# Mutating a minibinder against a DUF83 domain-containing protein

The binder covers a largely hydrophobic surface on a DUF83 domain-containing protein from Gammaproteobacteria, where aromatic and aliphatic side chains from several helices lie beside a proline-rich loop. All structures and binding outcomes here are predictions from a model, and none has been measured.

Target: MLLLQVSELLAEAEALNVHGLMFQHIALCETRAWLHYYRIDCAHLNRHIQAGILLHETAYEGEASQPFWGFGIHPDCLDNDKREVSEVKKSKSHESASIAQLRFYLAVLVHTTQQEWSGVLRYPKSRRIKRIVFDVDAQTAFIQDFERIKQVIACFSPPAKIEQPLCQNCSYRIVCWQKSTEDWDY

Starting binder: SLLDKVSEVIKSMTPEQREAALIVINAIAAVPKLSDEEEKKSPLGLTKEERIAPLLSVLQRIQQQ

Backbone model:
């Protein structure tokens, strides 16, 4: 029953142009998710990304590799033999947002292949991994995340801004608070 | 007009407010350039014209400081 509901919500997500980045953003902040959805894109101005030209290169790589997904997400690694999808993180900062994004990947892969998949979050610096299964709890979390995204994007003005510790390194800080930062987070 | 409103707001801003406003103005300027495919994937089925109002609301919020 939940898997059928997940599949129906994926069709709705496609129609609304909601993809894995929105699940990452909503887990971080409703205002960040809203700004991204309405194309106020501050990631282009992130000095971390611009110094490595990562955002531009990532966009090209995503476009080149996207066809078999249908739902527009660029996982770091996909292993069809093990049925694993992986994301690589430099630090454990905002792990819950990375997990929310992996749940969207898992929803897509389970829907399209009709097979079990697992998510793997890799931390190369500490040599740690975290495995995520798409069980009832993960399916429930995906459904709740998408419902929250729908509530946020249905508003035609940004949510009330709430200052949080993450704001100090957020690439959207200039738009939200009219303050620059020297060390942006994704 | 939109340009008149934008010009008046910019004149009263700090440098960081102007930087924030420029980001939003660039997003507004991009709306007419959307392809037919991008327009079909619009937020909540909004037309190009309807997408401008949310962006203007962000400018208004920036103005409030």
């Amino acid at each position: 029953m939940l898997l059928l509901q997940v599949s129906e919500l994926l069709a709705e997500a496609e129609a609304l142009n909601v993809h894995g980045l929105m699940f990452q953003h909503i887990a971080l902040c409703e205002t960040r998710a809203w700004l991204h959805y309405y194309r106020i894109d501050c990631a282009h101005l992130n000095r971390h990304i611009q110094a490595g030209i990562l955002l531009h290169e990532t966009a090209y790589e995503g476009e080149a590799s996207q066809p078999f997904w249908g739902f527009g997400i660029h996982p770091d690694c996909l292993d069809n033999d093990k049925r694993e999808v992986s994301e690589v993180k430099k630090s454990k900062s905002h792990e819950s947002a990375s997990i929310a994004q992996l749940r969207f990947y898992l929803a897509v892969l389970v829907h399209t292949t009709q097979q079990e998949w697992s998510g793997v979050l890799r931390y190369p610096k500490s040599r740690r991994i975290k495995r995520i299964v798409f069980d009832v709890d993960a399916q429930t979390a995906f459904i709740q995340d998408f419902e929250r995204i729908k509530q946020v994007i249905a508003c035609f003005s940004p949510p009330a801004k709430i200052e949080q510790p993450l704001c100090q390194n957020c690439s959207y800080r200039i738009v939200c608070w009219q303050k620059s930062t020297e060390d942006w987070d994704y | 007009s939109l340009l008149d409103k934008v010009s008046e707001v910019i004149k009263s801003m700090t440098p960081e407010q102007r930087e924030a406003a420029l980001i939003v103005i660039n997003a507004i300027a991009a709306v007419p350039k959307l392809s037919d495919e991008e327009e079909k994937k619009s937020p909540l089925g909004l037309t190009k014209e309807e997408r401008i109002a949310p962006l203007l609301s962000v400018l208004q919020r920036i103005q409030q400081q």

The 65-residue binder meets this surface with helix 2, helix 4 and a loop. Each design mutates the parent sequence, the best binder so far, and is compared with it.

## P54->R

Predicted binding is improved. Like the proline, this helix 4 arginine lies against target W34, Y38 and F156, but it adds hydrogen bonds to Y38 and the backbone of I153, A154 and C155. Its long stem and polar tip seem to suit aromatic rings bordered by accessible backbone. This becomes the parent sequence.

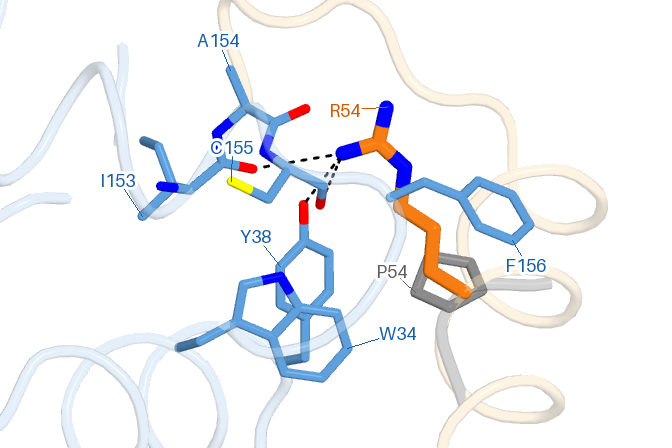
P54->R beside target W34, Y38 and I153 to F156, with the old side chain gray, the new orange and the target blue. Dashes in these pictures mark polar contacts in a single prediction; the text counts only contacts that most of the models share.

## A53->L + R54->W

Predicted binding is much weaker, and no reliable complex emerges. Tryptophan cannot reproduce arginine's hydrogen bonding, and leucine may crowd target F156, which the alanine touches. Either could be responsible.

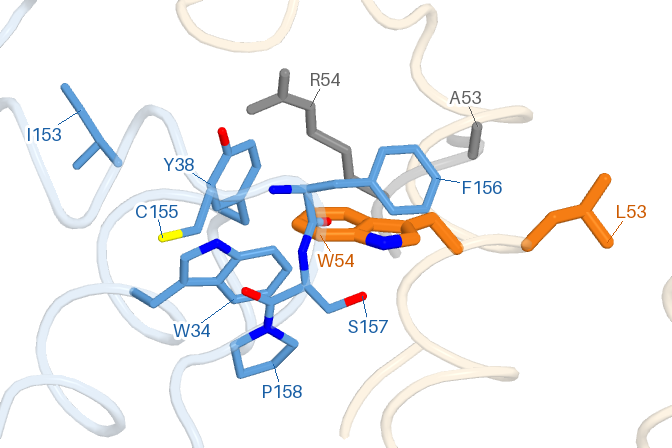
A53->L + R54->W, overlaid on the parent's placement near target W34, Y38 and F156.

## A20->R + Q65->P

The pair reduces predicted binding. In helix 2, R20 keeps alanine's contact with target I174 and adds hydrogen bonds to the backbone of I174, V175 and W177. The terminal proline bonds to target K161 through its backbone. However, the binder shifts, and its E16 and E19 leave I174, so new hydrogen bonds need not mean a net gain.

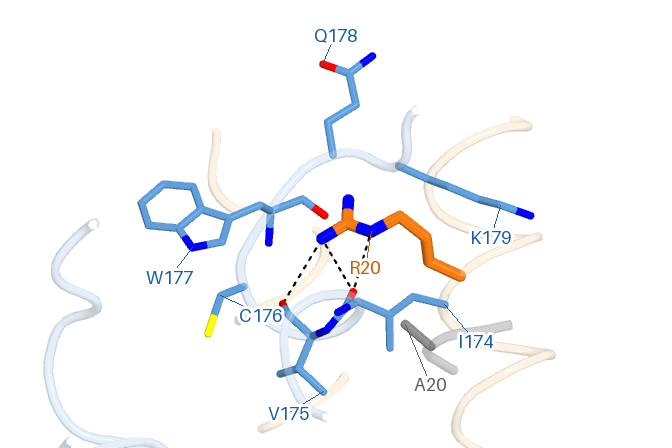
A20->R beside target I174 to K179.

## L22->R + I23->P + S57->T + I62->L

Together these give stronger predicted binding and form the new parent sequence. R22, like the leucine, has no lasting target contact, and P23 keeps isoleucine's contacts with target C42 and V175. T57 trades a hydrogen bond to target S157 for close contact. L62 adds target V175 and a backbone hydrogen bond to Q178, while binder V24 settles against target I40 and V175. A snugger hydrophobic fit may explain the gain, though no single mutation can be credited.

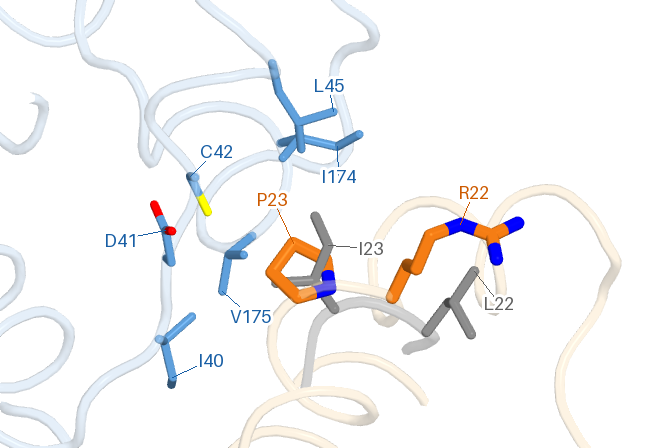
L22->R + I23->P near target I40, C42 and V175.

## P23->A + R61->H

Predicted binding falls sharply, with no dependable placement of the binder. Alanine offers target C42 and V175 less surface than proline, and histidine may be too short for arginine's hydrogen bonds to the target's P158 and P159 backbone. Their effects cannot be separated.

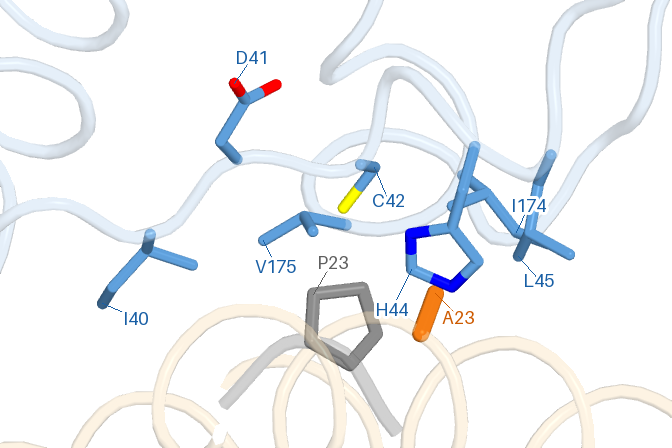
P23->A near target C42, I174 and V175.

## T57->W

This mutation weakens predicted binding. Tryptophan keeps threonine's contacts with target F156 and S157 and reaches P158, but binder R54 and R61 lose hydrogen bonds to the target backbone, and V58 leaves target L35. The large ring probably disturbs its helix 4 neighbors.

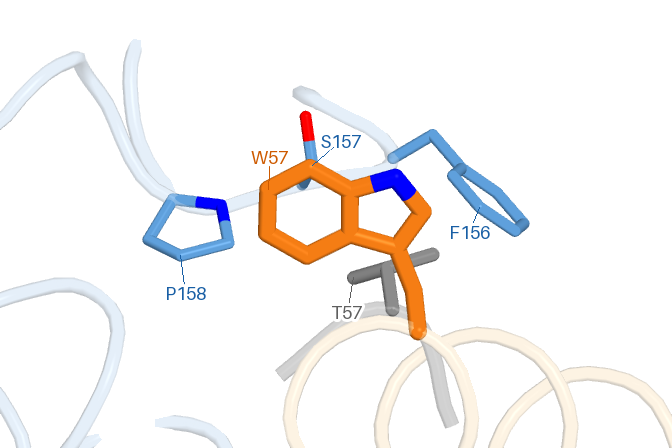
T57->W beside target F156, S157 and P158.

## L55->M + R61->Y

Predicted binding is essentially unchanged, so the parent sequence stays. Position 55 exchanges target I40 for Y38. Y61 gives up the target's P158 and P159 but hydrogen-bonds to K161 and the C176 backbone, which may compensate.

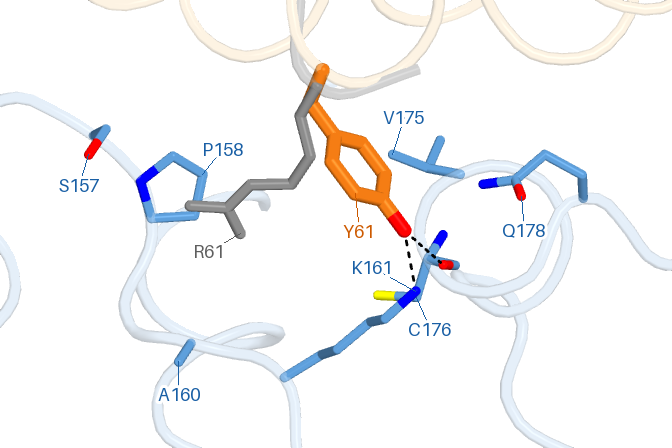
R61->Y near target P158, K161 and C176.

## A20->K + V24->I + T57->N + R61->P

Predicted binding is greatly reduced. K20, I24 and N57 retain much the same partners, but P61 loses hold of the target, and binder R54 loses its bonds to the target backbone. A proline late in helix 4 may distort it, although the other mutations could contribute.

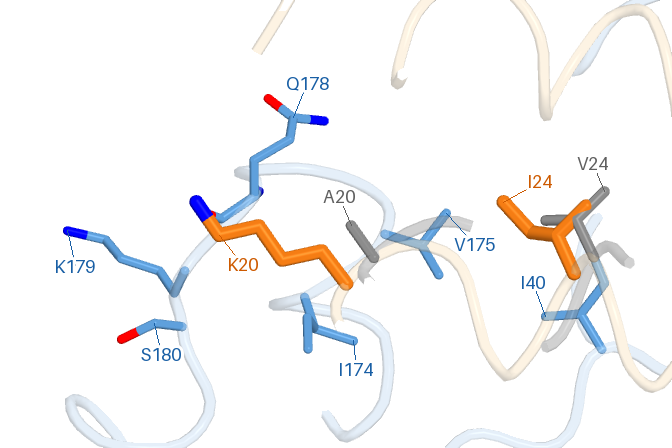
A20->K + V24->I near target I40, I174, V175 and Q178.

## A20->F + R54->H + L55->Q + Q65->M

The result is far weaker predicted binding. The binder docks differently: F20 has no lasting contact, H54 and Q55 meet the target around H111 to Q114, and M65 trades target K161 for F68. Losing arginine's network at 54 is one plausible cause.

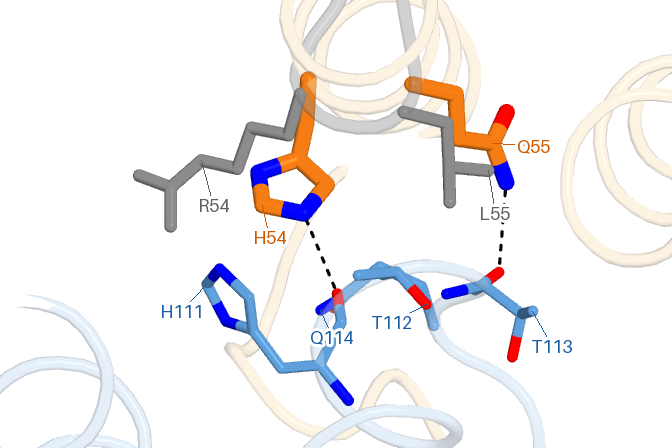
R54->H + L55->Q near target H111 to Q114, with the parent overlaid on the new placement.

## D4->K + K33->E

Predicted binding is stronger, and both mutations enter the parent sequence. Neither position, in helix 1 and a loop respectively, has a lasting target contact before or after. Binder R54 even loses its bonds to target A154 and C155, keeping those to Y38 and I153. The contacts do not explain this gain.

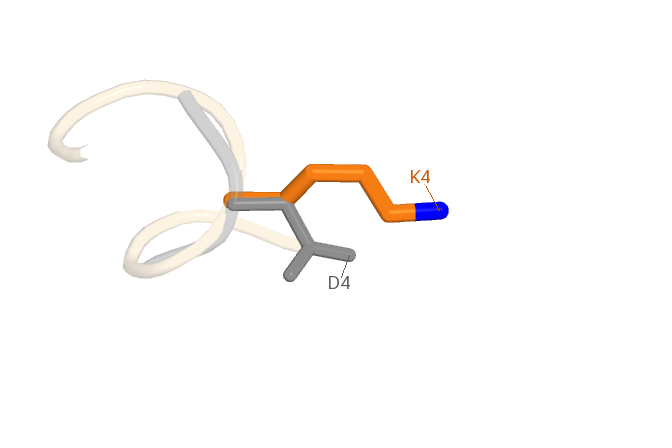
D4->K, with no target residue close enough to draw.

## L46->Y

Predicted binding drops steeply. The loop leucine only grazes target Y38, whereas tyrosine rests against it, and binder R54 loses its bond to target I153. The ring may intrude on the arginine's surroundings.

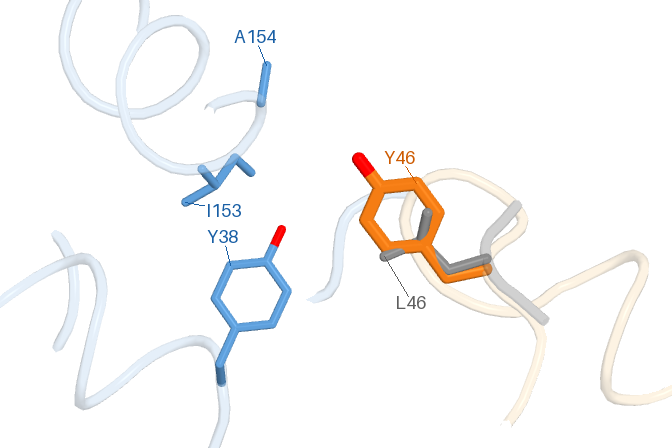
L46->Y beside target Y38, I153 and A154.

## L44->M

This leaves predicted binding about the same, and the leucine is retained. Methionine, similarly hydrophobic, keeps target I153 and swaps L16 for Y37. Binder R54 loses its I153 bond here too, so that loss alone seems insufficient to explain large drops.

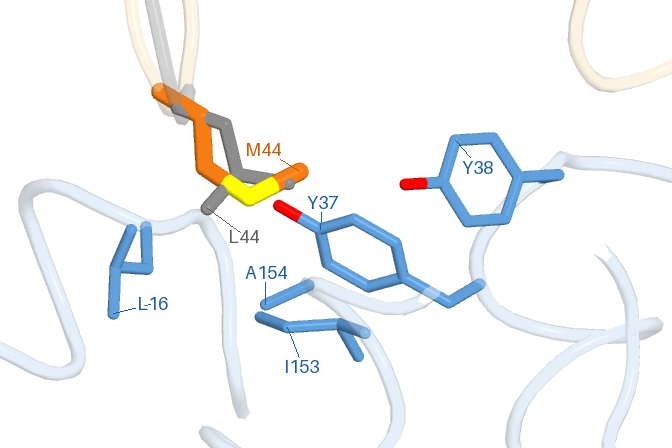
L44->M among target L16, Y37 and I153.

## V24->L + R54->I

Predicted binding is much reduced, and the complex cannot be modelled with confidence. Isoleucine's side chain cannot hydrogen-bond to target Y38 or I153, and leucine may fit less well than valine against target I40 and V175. Neither is tested alone.

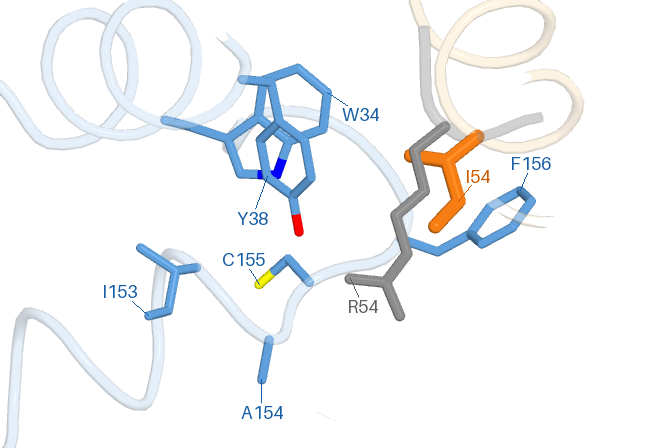
R54->I, overlaid on the parent's placement near target W34, Y38 and F156.

## A27->D

Predicted binding becomes far weaker. This helix 2 alanine sits against target I40, while aspartate forms a salt bridge with R39 instead. Binder P23 and V24 lose target C42 and I40, respectively, suggesting that the charge pulls the helix off its hydrophobic footing.

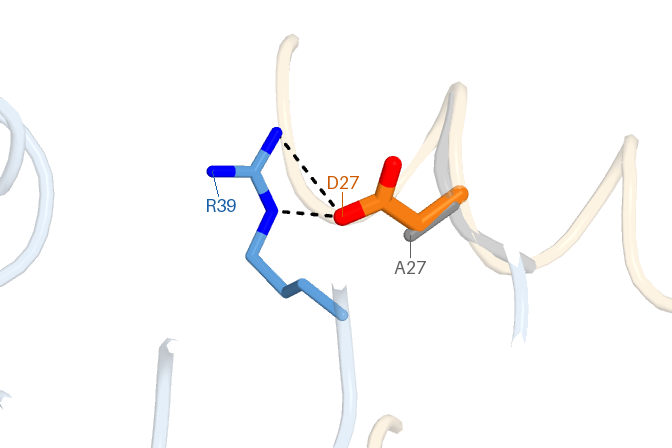
A27->D beside target R39, with the parent overlaid on the new placement.

## A27->W

Tryptophan also reduces predicted binding greatly. It touches target L35 rather than I40, the binder shifts, and binder V24 and L44 lose target I40 and I153, respectively. Taken with the aspartate result, this suggests position 27 needs to be both small and nonpolar.

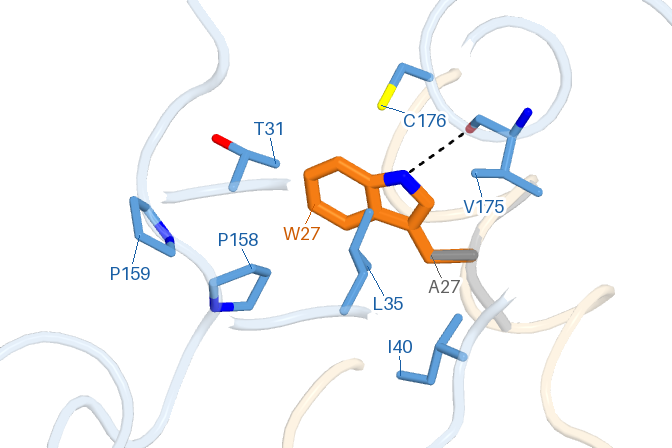
A27->W near target L35 and I40, with the parent overlaid on the new placement.

## T57->L + R61->M

Predicted binding is weaker. L57 keeps target F156 and S157, and M61 still touches P158 but lacks arginine's hydrogen bonds to the loop backbone. Hydrophobic contact alone may be a poor substitute, though the larger residue at 57 could also matter.

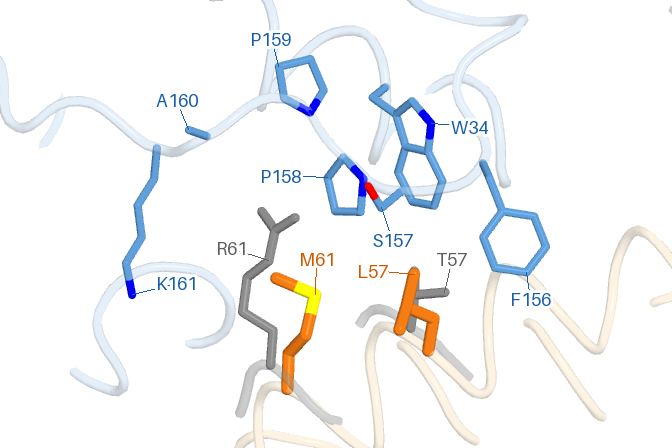
T57->L + R61->M along target F156 to K161.

## E16->F + R51->S + T57->A + R61->L

These mutations greatly weaken predicted binding. F16 makes fuller contact with target Q178, but S51 loses a faint touch on Y38, A57 loses S157, and L61 touches P158 without hydrogen bonding. Binder R54 also loses its bonds to target Y38 and I153. The combined loss of polar contacts may be to blame.

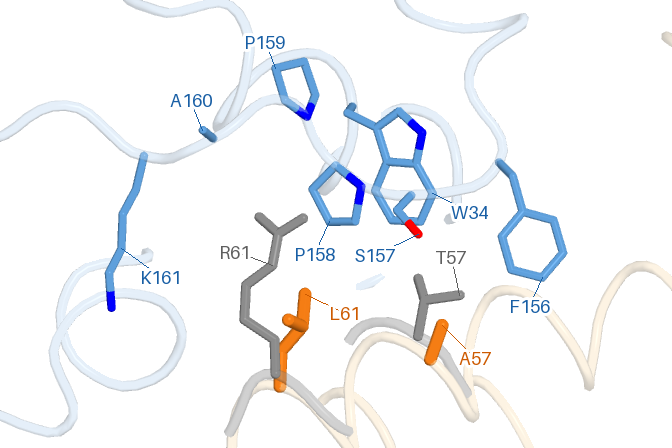
T57->A + R61->L along target F156 to K161.

## The best design and what the target favors

The best design carries D4->K + L22->R + I23->P + K33->E + P54->R + S57->T + I62->L. Its predicted binding is much stronger than the starting binder's, and its interface is modelled confidently.

Final binder: SLLKKVSEVIKSMTPEQREAARPVINAIAAVPELSDEEEKKSPLGLTKEERIARLLTVLQRLQQQ

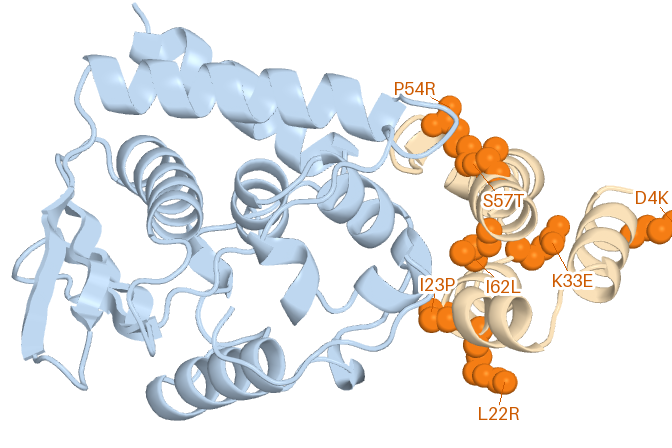
The final complex, with the target pale blue, the binder pale orange and the mutated side chains as orange spheres.

On helix 4, the predictions most clearly favor arginine at 54, lying against target W34, Y38 and F156 and bonding to Y38 and the I153 backbone. Position 61 appears to need a long hydrogen-bonding side chain for the target's P158 to K161 loop: arginine or possibly tyrosine. Threonine suits 57, while L55, V58 and L62 supply hydrophobic contact around target I40, L35 and V175.

On helix 2, the predictions favor compact, nonpolar A20, P23, V24 and A27 against target I40, C42, I174 and V175. Loop position 44 accepts leucine or methionine beside target I153. They disfavor aspartate at 27, large rings at 27, 46 or 57, and combinations that remove R54 or leave 61 without hydrogen bonds. An added contact is best judged by what it displaces.